# Nanobody variants against a YdhG-like protein

A tryptophan on a helix marks this site on a YdhG-like domain-containing protein, and the starting nanobody leans on it with both CDR1 and CDR3. All structures and binding changes here are predicted, not measured.

Target: MSRFDRDLDDLLARRPPGVATMSRALIATLRDIRPDLDATVRLGWGSVNFTHPRLGYLCCVYPGKEHAALVFADGRLLDHPRLVDDDKVKRVRWIPFAPGEAIPVDDIAILLAEAIALRS

Starting nanobody: QVQLVESGGGLVQAGGSLRLSCAASGFTSRFYVMAWFRRAPGKEREFVAYISSEGDYTEYTDSVKGRFTISRDHAKNTVSLQMNSLRPEDTAVYYCAKFHILSYDEYTYWGQGTRVTVSA

In silico complex, binder last:
Amino acid sequence: MSRFDRDLDDLLARRPPGVATMSRALIATLRDIRPDLDATVRLGWGSVNFTHPRLGYLCCVYPGKEHAALVFADGRLLDHPRLVDDDKVKRVRWIPFAPGEAIPVDDIAILLAEAIALRS
Amino acid sequence: QVQLVESGGGLVQAGGSLRLSCAASGFTSRFYVMAWFRRAPGKEREFVAYISSEGDYTEYTDSVKGRFTISRDHAKNTVSLQMNSLRPEDTAVYYCAKFHILSYDEYTYWGQGTRVTVSA
């Protein structure tokens, strides 16, 4: 069992099973779309961060108490109807995913491509 | 504008207690951890304690474990540090800090600090 898998288990053990399952699904989706991104569990921060080798941190999966959030570092510069702004002084935007919600794989792929393009 | 304002510092005899408070203004934060750091005269700023965005995960530097307790109140947008069994070596300026979970420096905020003096 990898260090990533152990740390992910530890992180998700603190969350409801439905949020944990959704978080794993989001992480798997991001890894399938962009296997070149480095995934790191930030246990003390409560997130799984996705880092591009040259461009830095792009996004994270944040397992909350009620939903799993997909959080984009440059989200203010992205355009999607589901992006939520909870921080008026930051570029960060996020998409909430409730347990059992369908994951819009194609939309996420486009958002990731745009996030990379903004930094290239 | 995000501002962090510390209060509750002062002069206390060894063995005594103080409660520091940090008020955040400008937004209700998500995806941030809140922390206390301190700087003793002639020394570098050192980590004391932090608390996760959800309030359910805390960490402390070894020298304060069992004596200090960090807590937060989301409704009041505050973080507190209860300091018990104070020692002369706890003498420092204590700073409140707010760190984004994606670790971007432009969204790291520091207060001005509150002085704590512990007399023998």

Numbering is sequential along each chain, not an antibody scheme. Each variant is compared with the working design, the best so far.

## CDR1, CDR3 and the target's strands

Q: Binder H100, in CDR3, only grazes target W45 and V92. How would affinity compare after H100I?

A: Predicted affinity is comparable, so H100 stays. Isoleucine meets target V89, but binder V33 and I101 lose contacts, possibly cancelling any gain.

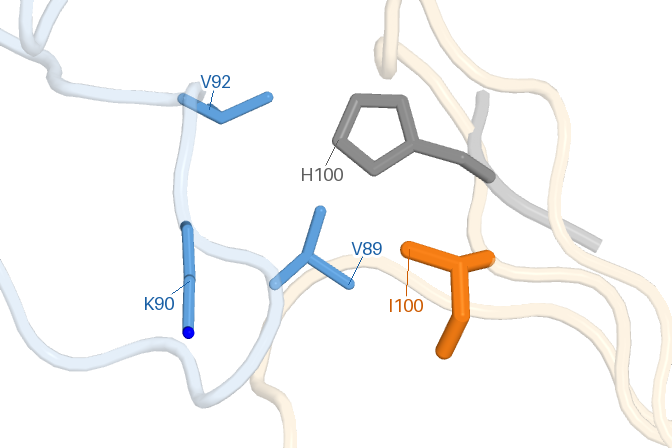
H100I, with the old side chain gray, the new one orange and target V89, K90 and V92 blue. The close-ups each come from a single predicted structure, whose polar contacts are dashed; the text follows the consensus of the predictions, so the two can differ.

Q: Binder R30, in CDR1, rests against target W94. Can R30N be regarded as beneficial?

A: No, it is predicted to be inconsequential, and R30 stays. The asparagine's backbone hydrogen-bonds to target Y62, perhaps offsetting the lost packing.

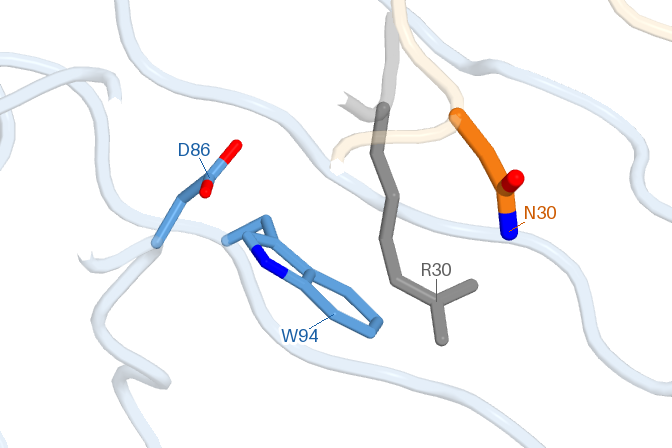
R30N beside target D86 and W94.

Q: Binder L102, in CDR3, touches target C59, C60 and A73. Does binding rise after L102Q?

A: No, predicted binding falls, and the change is dropped. The variant cannot be placed reliably. A polar amide probably suits this largely nonpolar patch poorly.

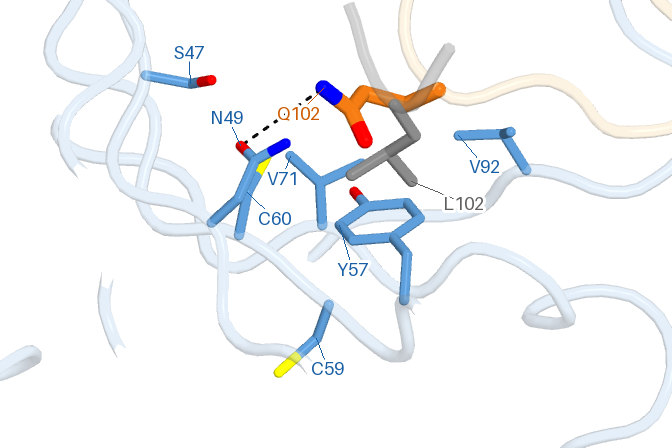
L102Q among target Y57, C59, C60, V71 and V92.

Q: Binder I101 lies against target W45, C60 and Y62, and its backbone hydrogen-bonds to target N49. How would a version with I101P compare?

A: Its predicted affinity is lower, so I101 stays. Its contacts are uncertain, but proline restricts the backbone and lacks an amide hydrogen, which may distort CDR3.

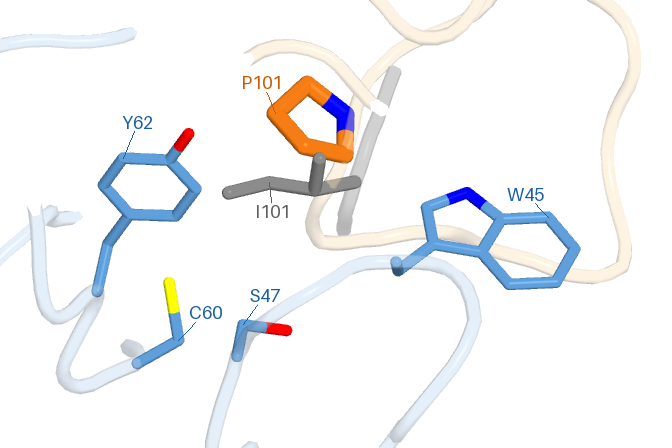
I101P laid onto the earlier design's pose, near target W45, C60 and Y62.

Q: Is L102V beneficial, shortening the binder leucine that meets target C59, C60 and A73?

A: Yes, it is predicted to help, and V102 joins the working design. Valine nestles among target Y57, C60, V71, A73 and V92, while binder H100 gains a hydrogen bond to target D86. A smaller nonpolar group may let the loop seat better.

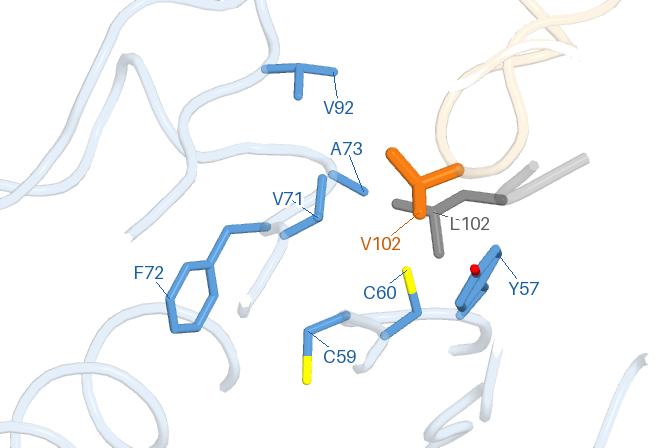
L102V among target Y57, C60, V71, A73 and V92.

Q: Binder F31, in CDR1, sits among target Y62, A69, V71, D86 and W94. Does binding rise after F31L?

A: No, predicted binding falls sharply, and F31 stays. No dependable pose emerges. Leucine is also hydrophobic, so the pocket probably needs the broad aromatic ring.

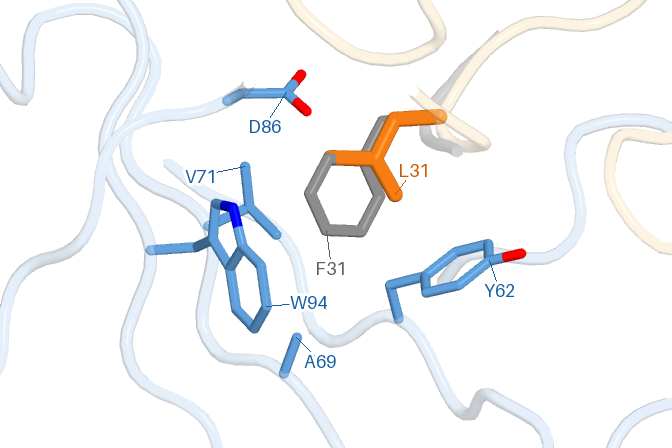
F31L with target Y62, A69, V71, D86 and W94.

Q: Binder H100 now hydrogen-bonds to target D86 and touches target V89 and V92. How would affinity compare after H100M?

A: It is predicted to be lower, so histidine remains. The variant's placement is uncertain, but methionine presumably cannot replace the hydrogen bond, which was absent when isoleucine was tolerated.

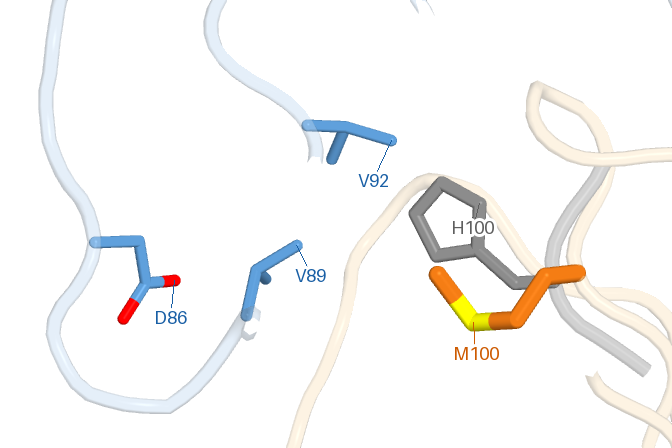
H100M near target D86, V89 and V92.

Q: Binder F27, in CDR1, leans on target K88 and V89. Can F27H be considered beneficial?

A: Yes, predicted binding improves, and H27 is carried forward. Histidine keeps only the contact with target V89, so the contacts do not explain the gain.

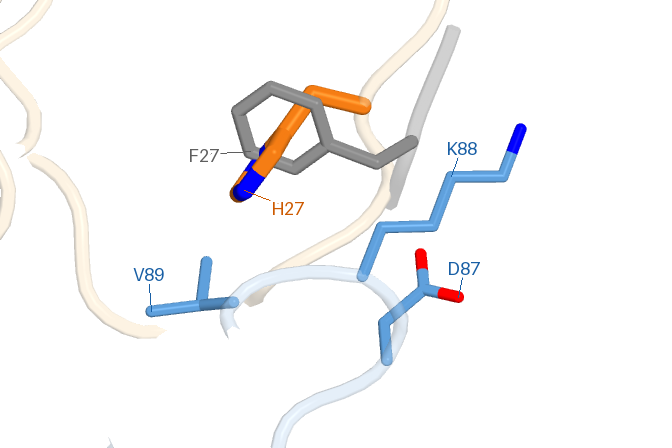
F27H beside target D87, K88 and V89.

Q: Binder H100 still bonds to target D86 and rests on target V89 and V92. Does binding rise after H100R?

A: No, computed binding drops steeply, and H100 stays. The pose is unresolved. Arginine can pair with aspartate, but may be too long for this spot, or too charged for the neighbouring valines.

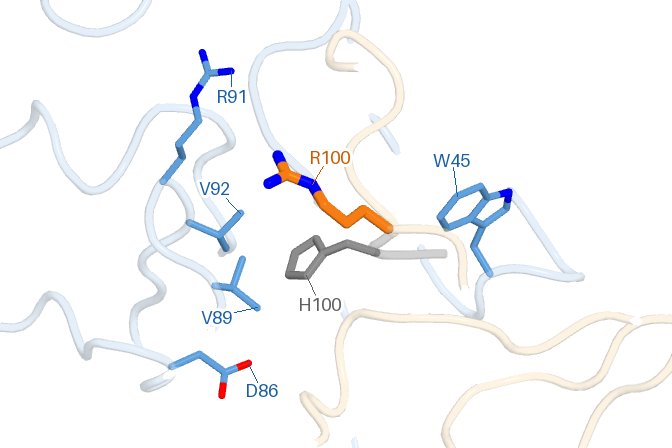
H100R among target W45, D86, V89, R91 and V92.

Q: With binder H27 in place, H100M again replaces the histidine that meets target D86, V89 and V92. How does affinity compare?

A: Predicted affinity is much lower, and the change is dropped. Again there is no reliable pose. Losing the hydrogen bond remains a plausible cause, though the larger penalty is unexplained.

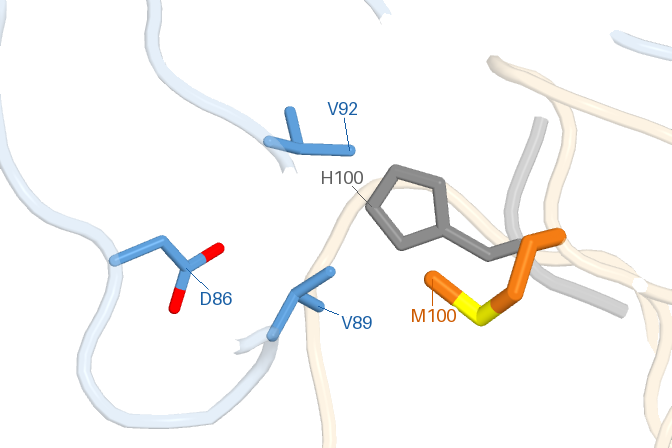
H100M with target D86, V89 and V92.

## Around the target's helices

Q: Binder E54, in CDR2, hydrogen-bonds to target Y62 and touches target K65. Is E54D beneficial?

A: Yes, the predicted benefit is large, and D54 enters the working design. Aspartate still touches target K65 and forms a salt bridge with target R15. Binder D56 gains a salt bridge to target K65, and binder S52 a backbone hydrogen bond with target G44. The shorter acid seems to let CDR2 settle closer to this basic surface.

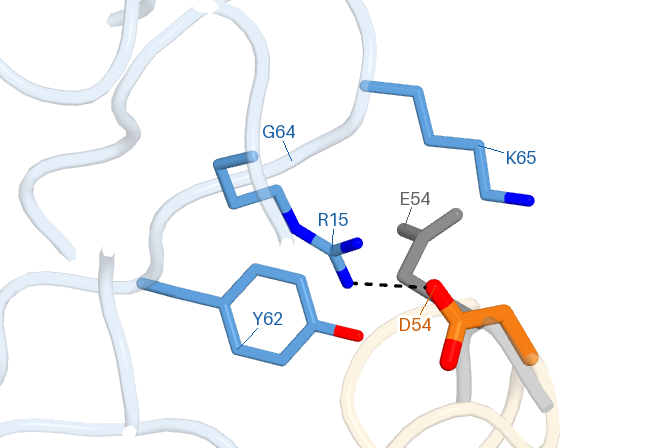
E54D near target R15, Y62 and K65.

Q: Binder Y104, in CDR3, lies against target W45 and Y57. Does binding rise after Y104R?

A: No, modelled binding falls, so Y104 stays. Arginine touches only target W45, and binder D105 loses its salt bridge to target R91. A neutral ring probably suits these aromatic neighbours better.

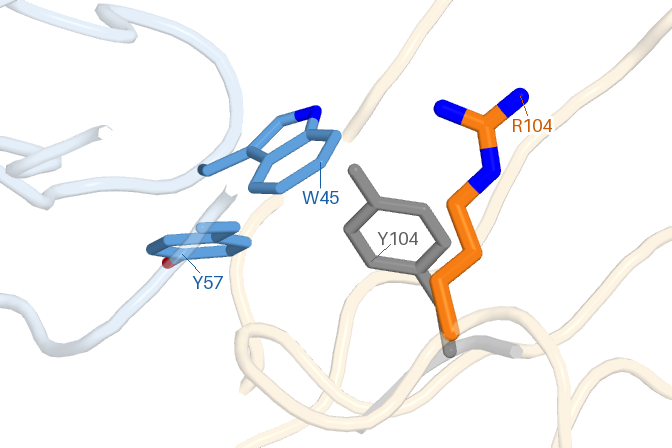
Y104R beside target W45 and Y57.

Q: Binder Y50, in CDR2, rests on target G44 and W45. How would a version with Y50E compare?

A: Its predicted affinity is higher, and E50 is kept. Glutamate still touches target G44, hydrogen-bonds to target W45 and forms a salt bridge with target R42. These polar pairings probably outweigh the ring's packing.

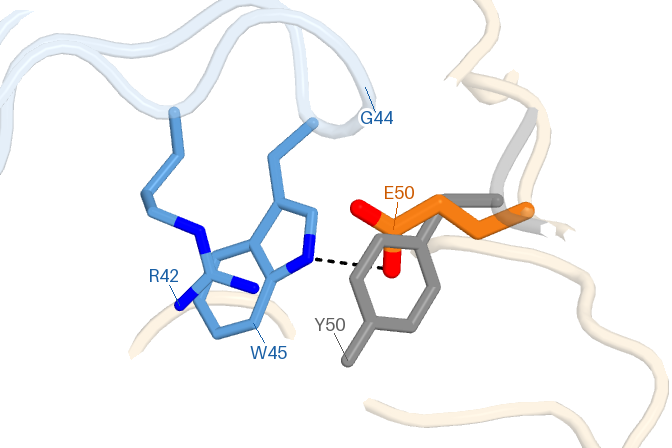
Y50E with target R42, G44 and W45.

Q: The binder's own Y57, in CDR2, touches target L11, R14, R15, G44 and G46, and hydrogen-bonds to that leucine's backbone. Is Y57F beneficial?

A: No, it is predicted to make little difference, and tyrosine stays. Phenylalanine loses the hydrogen bond but keeps the packing and adds target L43, suggesting that the ring matters more than the hydroxyl.

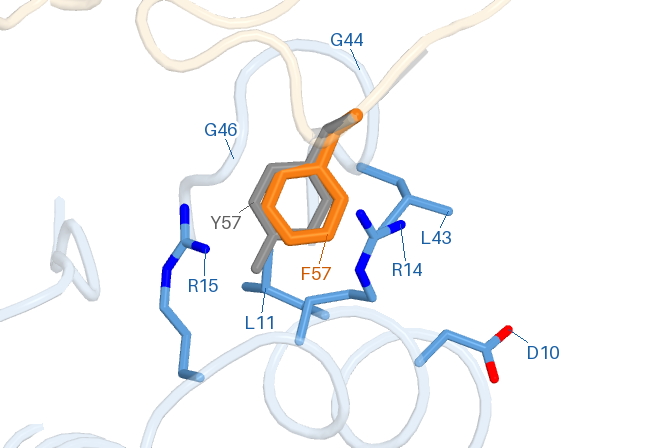
Binder Y57F among target L11, R14, R15, L43, G44 and G46.

## The rim of the interface

Q: Binder R30 still leans on target W94. Does binding rise after R30Y?

A: No, predicted binding falls heavily, and R30 remains. Tyrosine merely brushes target Y62, binder T28 loses its backbone hydrogen bond with target K88, and binder F31 leaves target D86. Since asparagine was tolerated, the likelier cause is a bulky ring disturbing CDR1, rather than the loss of arginine.

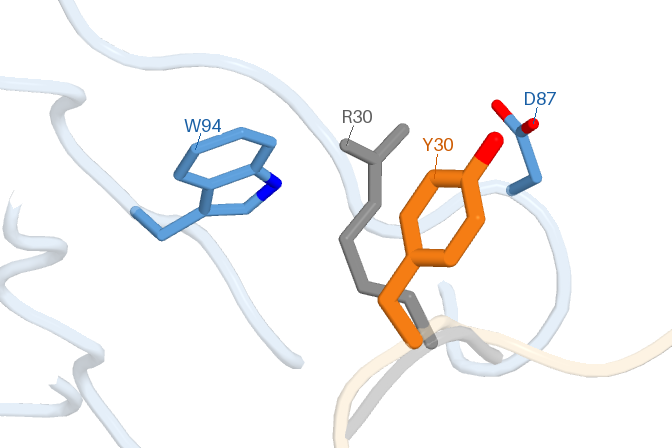
R30Y near target D87 and W94.

Q: Binder D54 forms a salt bridge with target R15 and touches target K65. How would affinity compare after D54T?

A: It is predicted to be lower, so D54 stays. Threonine still touches target K65, but the bridge to R15 disappears, as does that from binder D56 to target K65. Taken with the glutamate result, this suggests that both charge and short reach matter.

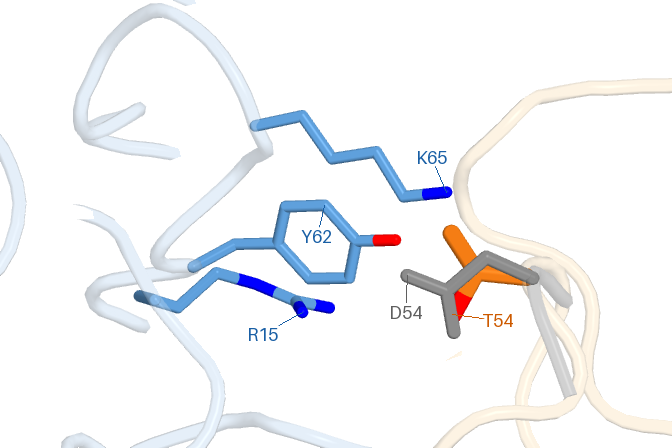
D54T beside target R15, Y62 and K65.

Q: Binder E106, in CDR3, forms a salt bridge with target R91. Can E106Y be regarded as beneficial?

A: No, predicted binding is roughly unchanged, and E106 stays. Tyrosine lies against target R91, and binder D105 also loses its bridge to that arginine. New hydrogen bonds from binder Y107 to the backbone of target K90 and R91 may compensate.

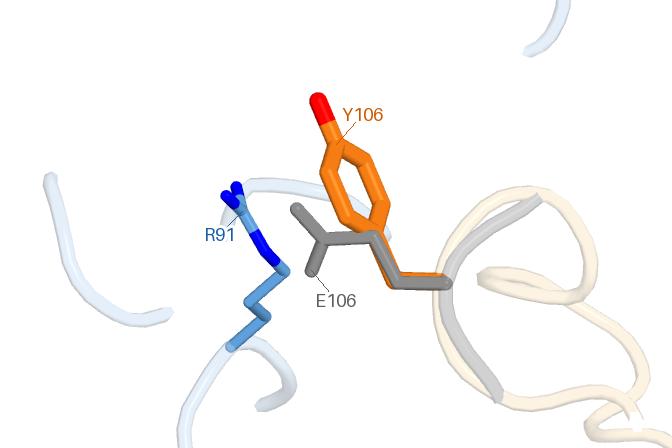
E106Y next to target R91.

## The whole interface

The best design carries F27H+Y50E+E54D+L102V and is predicted to bind far better than the start.

Final nanobody: QVQLVESGGGLVQAGGSLRLSCAASGHTSRFYVMAWFRRAPGKEREFVAEISSDGDYTEYTDSVKGRFTISRDHAKNTVSLQMNSLRPEDTAVYYCAKFHIVSYDEYTYWGQGTRVTVSA

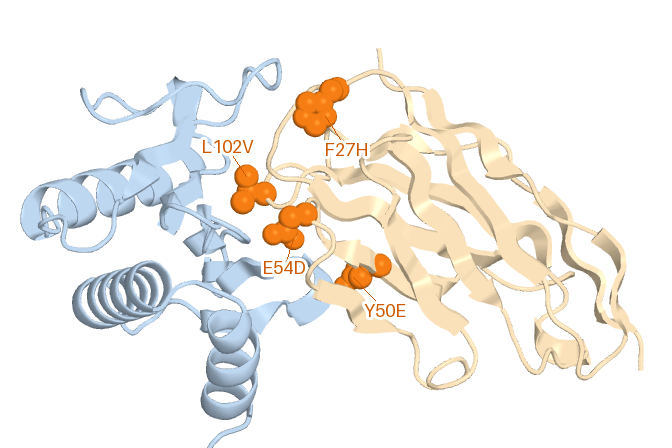
The final complex, with the target pale blue, the binder pale orange and the side chains that differ from the start as orange spheres.

Against the target's strands, the predictions favor close nonpolar packing from the binder: an aromatic ring at 31, isoleucine at 101 and a compact valine at 102. Nearby, they favor histidine at 100 to reach target D86, histidine at 27 and tyrosine at 104. In CDR2 they favor acids matched to target arginines, glutamate at 50 for R42 and the shorter aspartate at 54 for R15, with either tyrosine or phenylalanine at binder position 57.

Predicted binding tolerates asparagine at binder position 30 and tyrosine at 106. It suffers most from tyrosine at 30, leucine at 31 and arginine or methionine at 100. The predictions also argue against threonine at 54, proline at 101, glutamine at 102 and arginine at 104.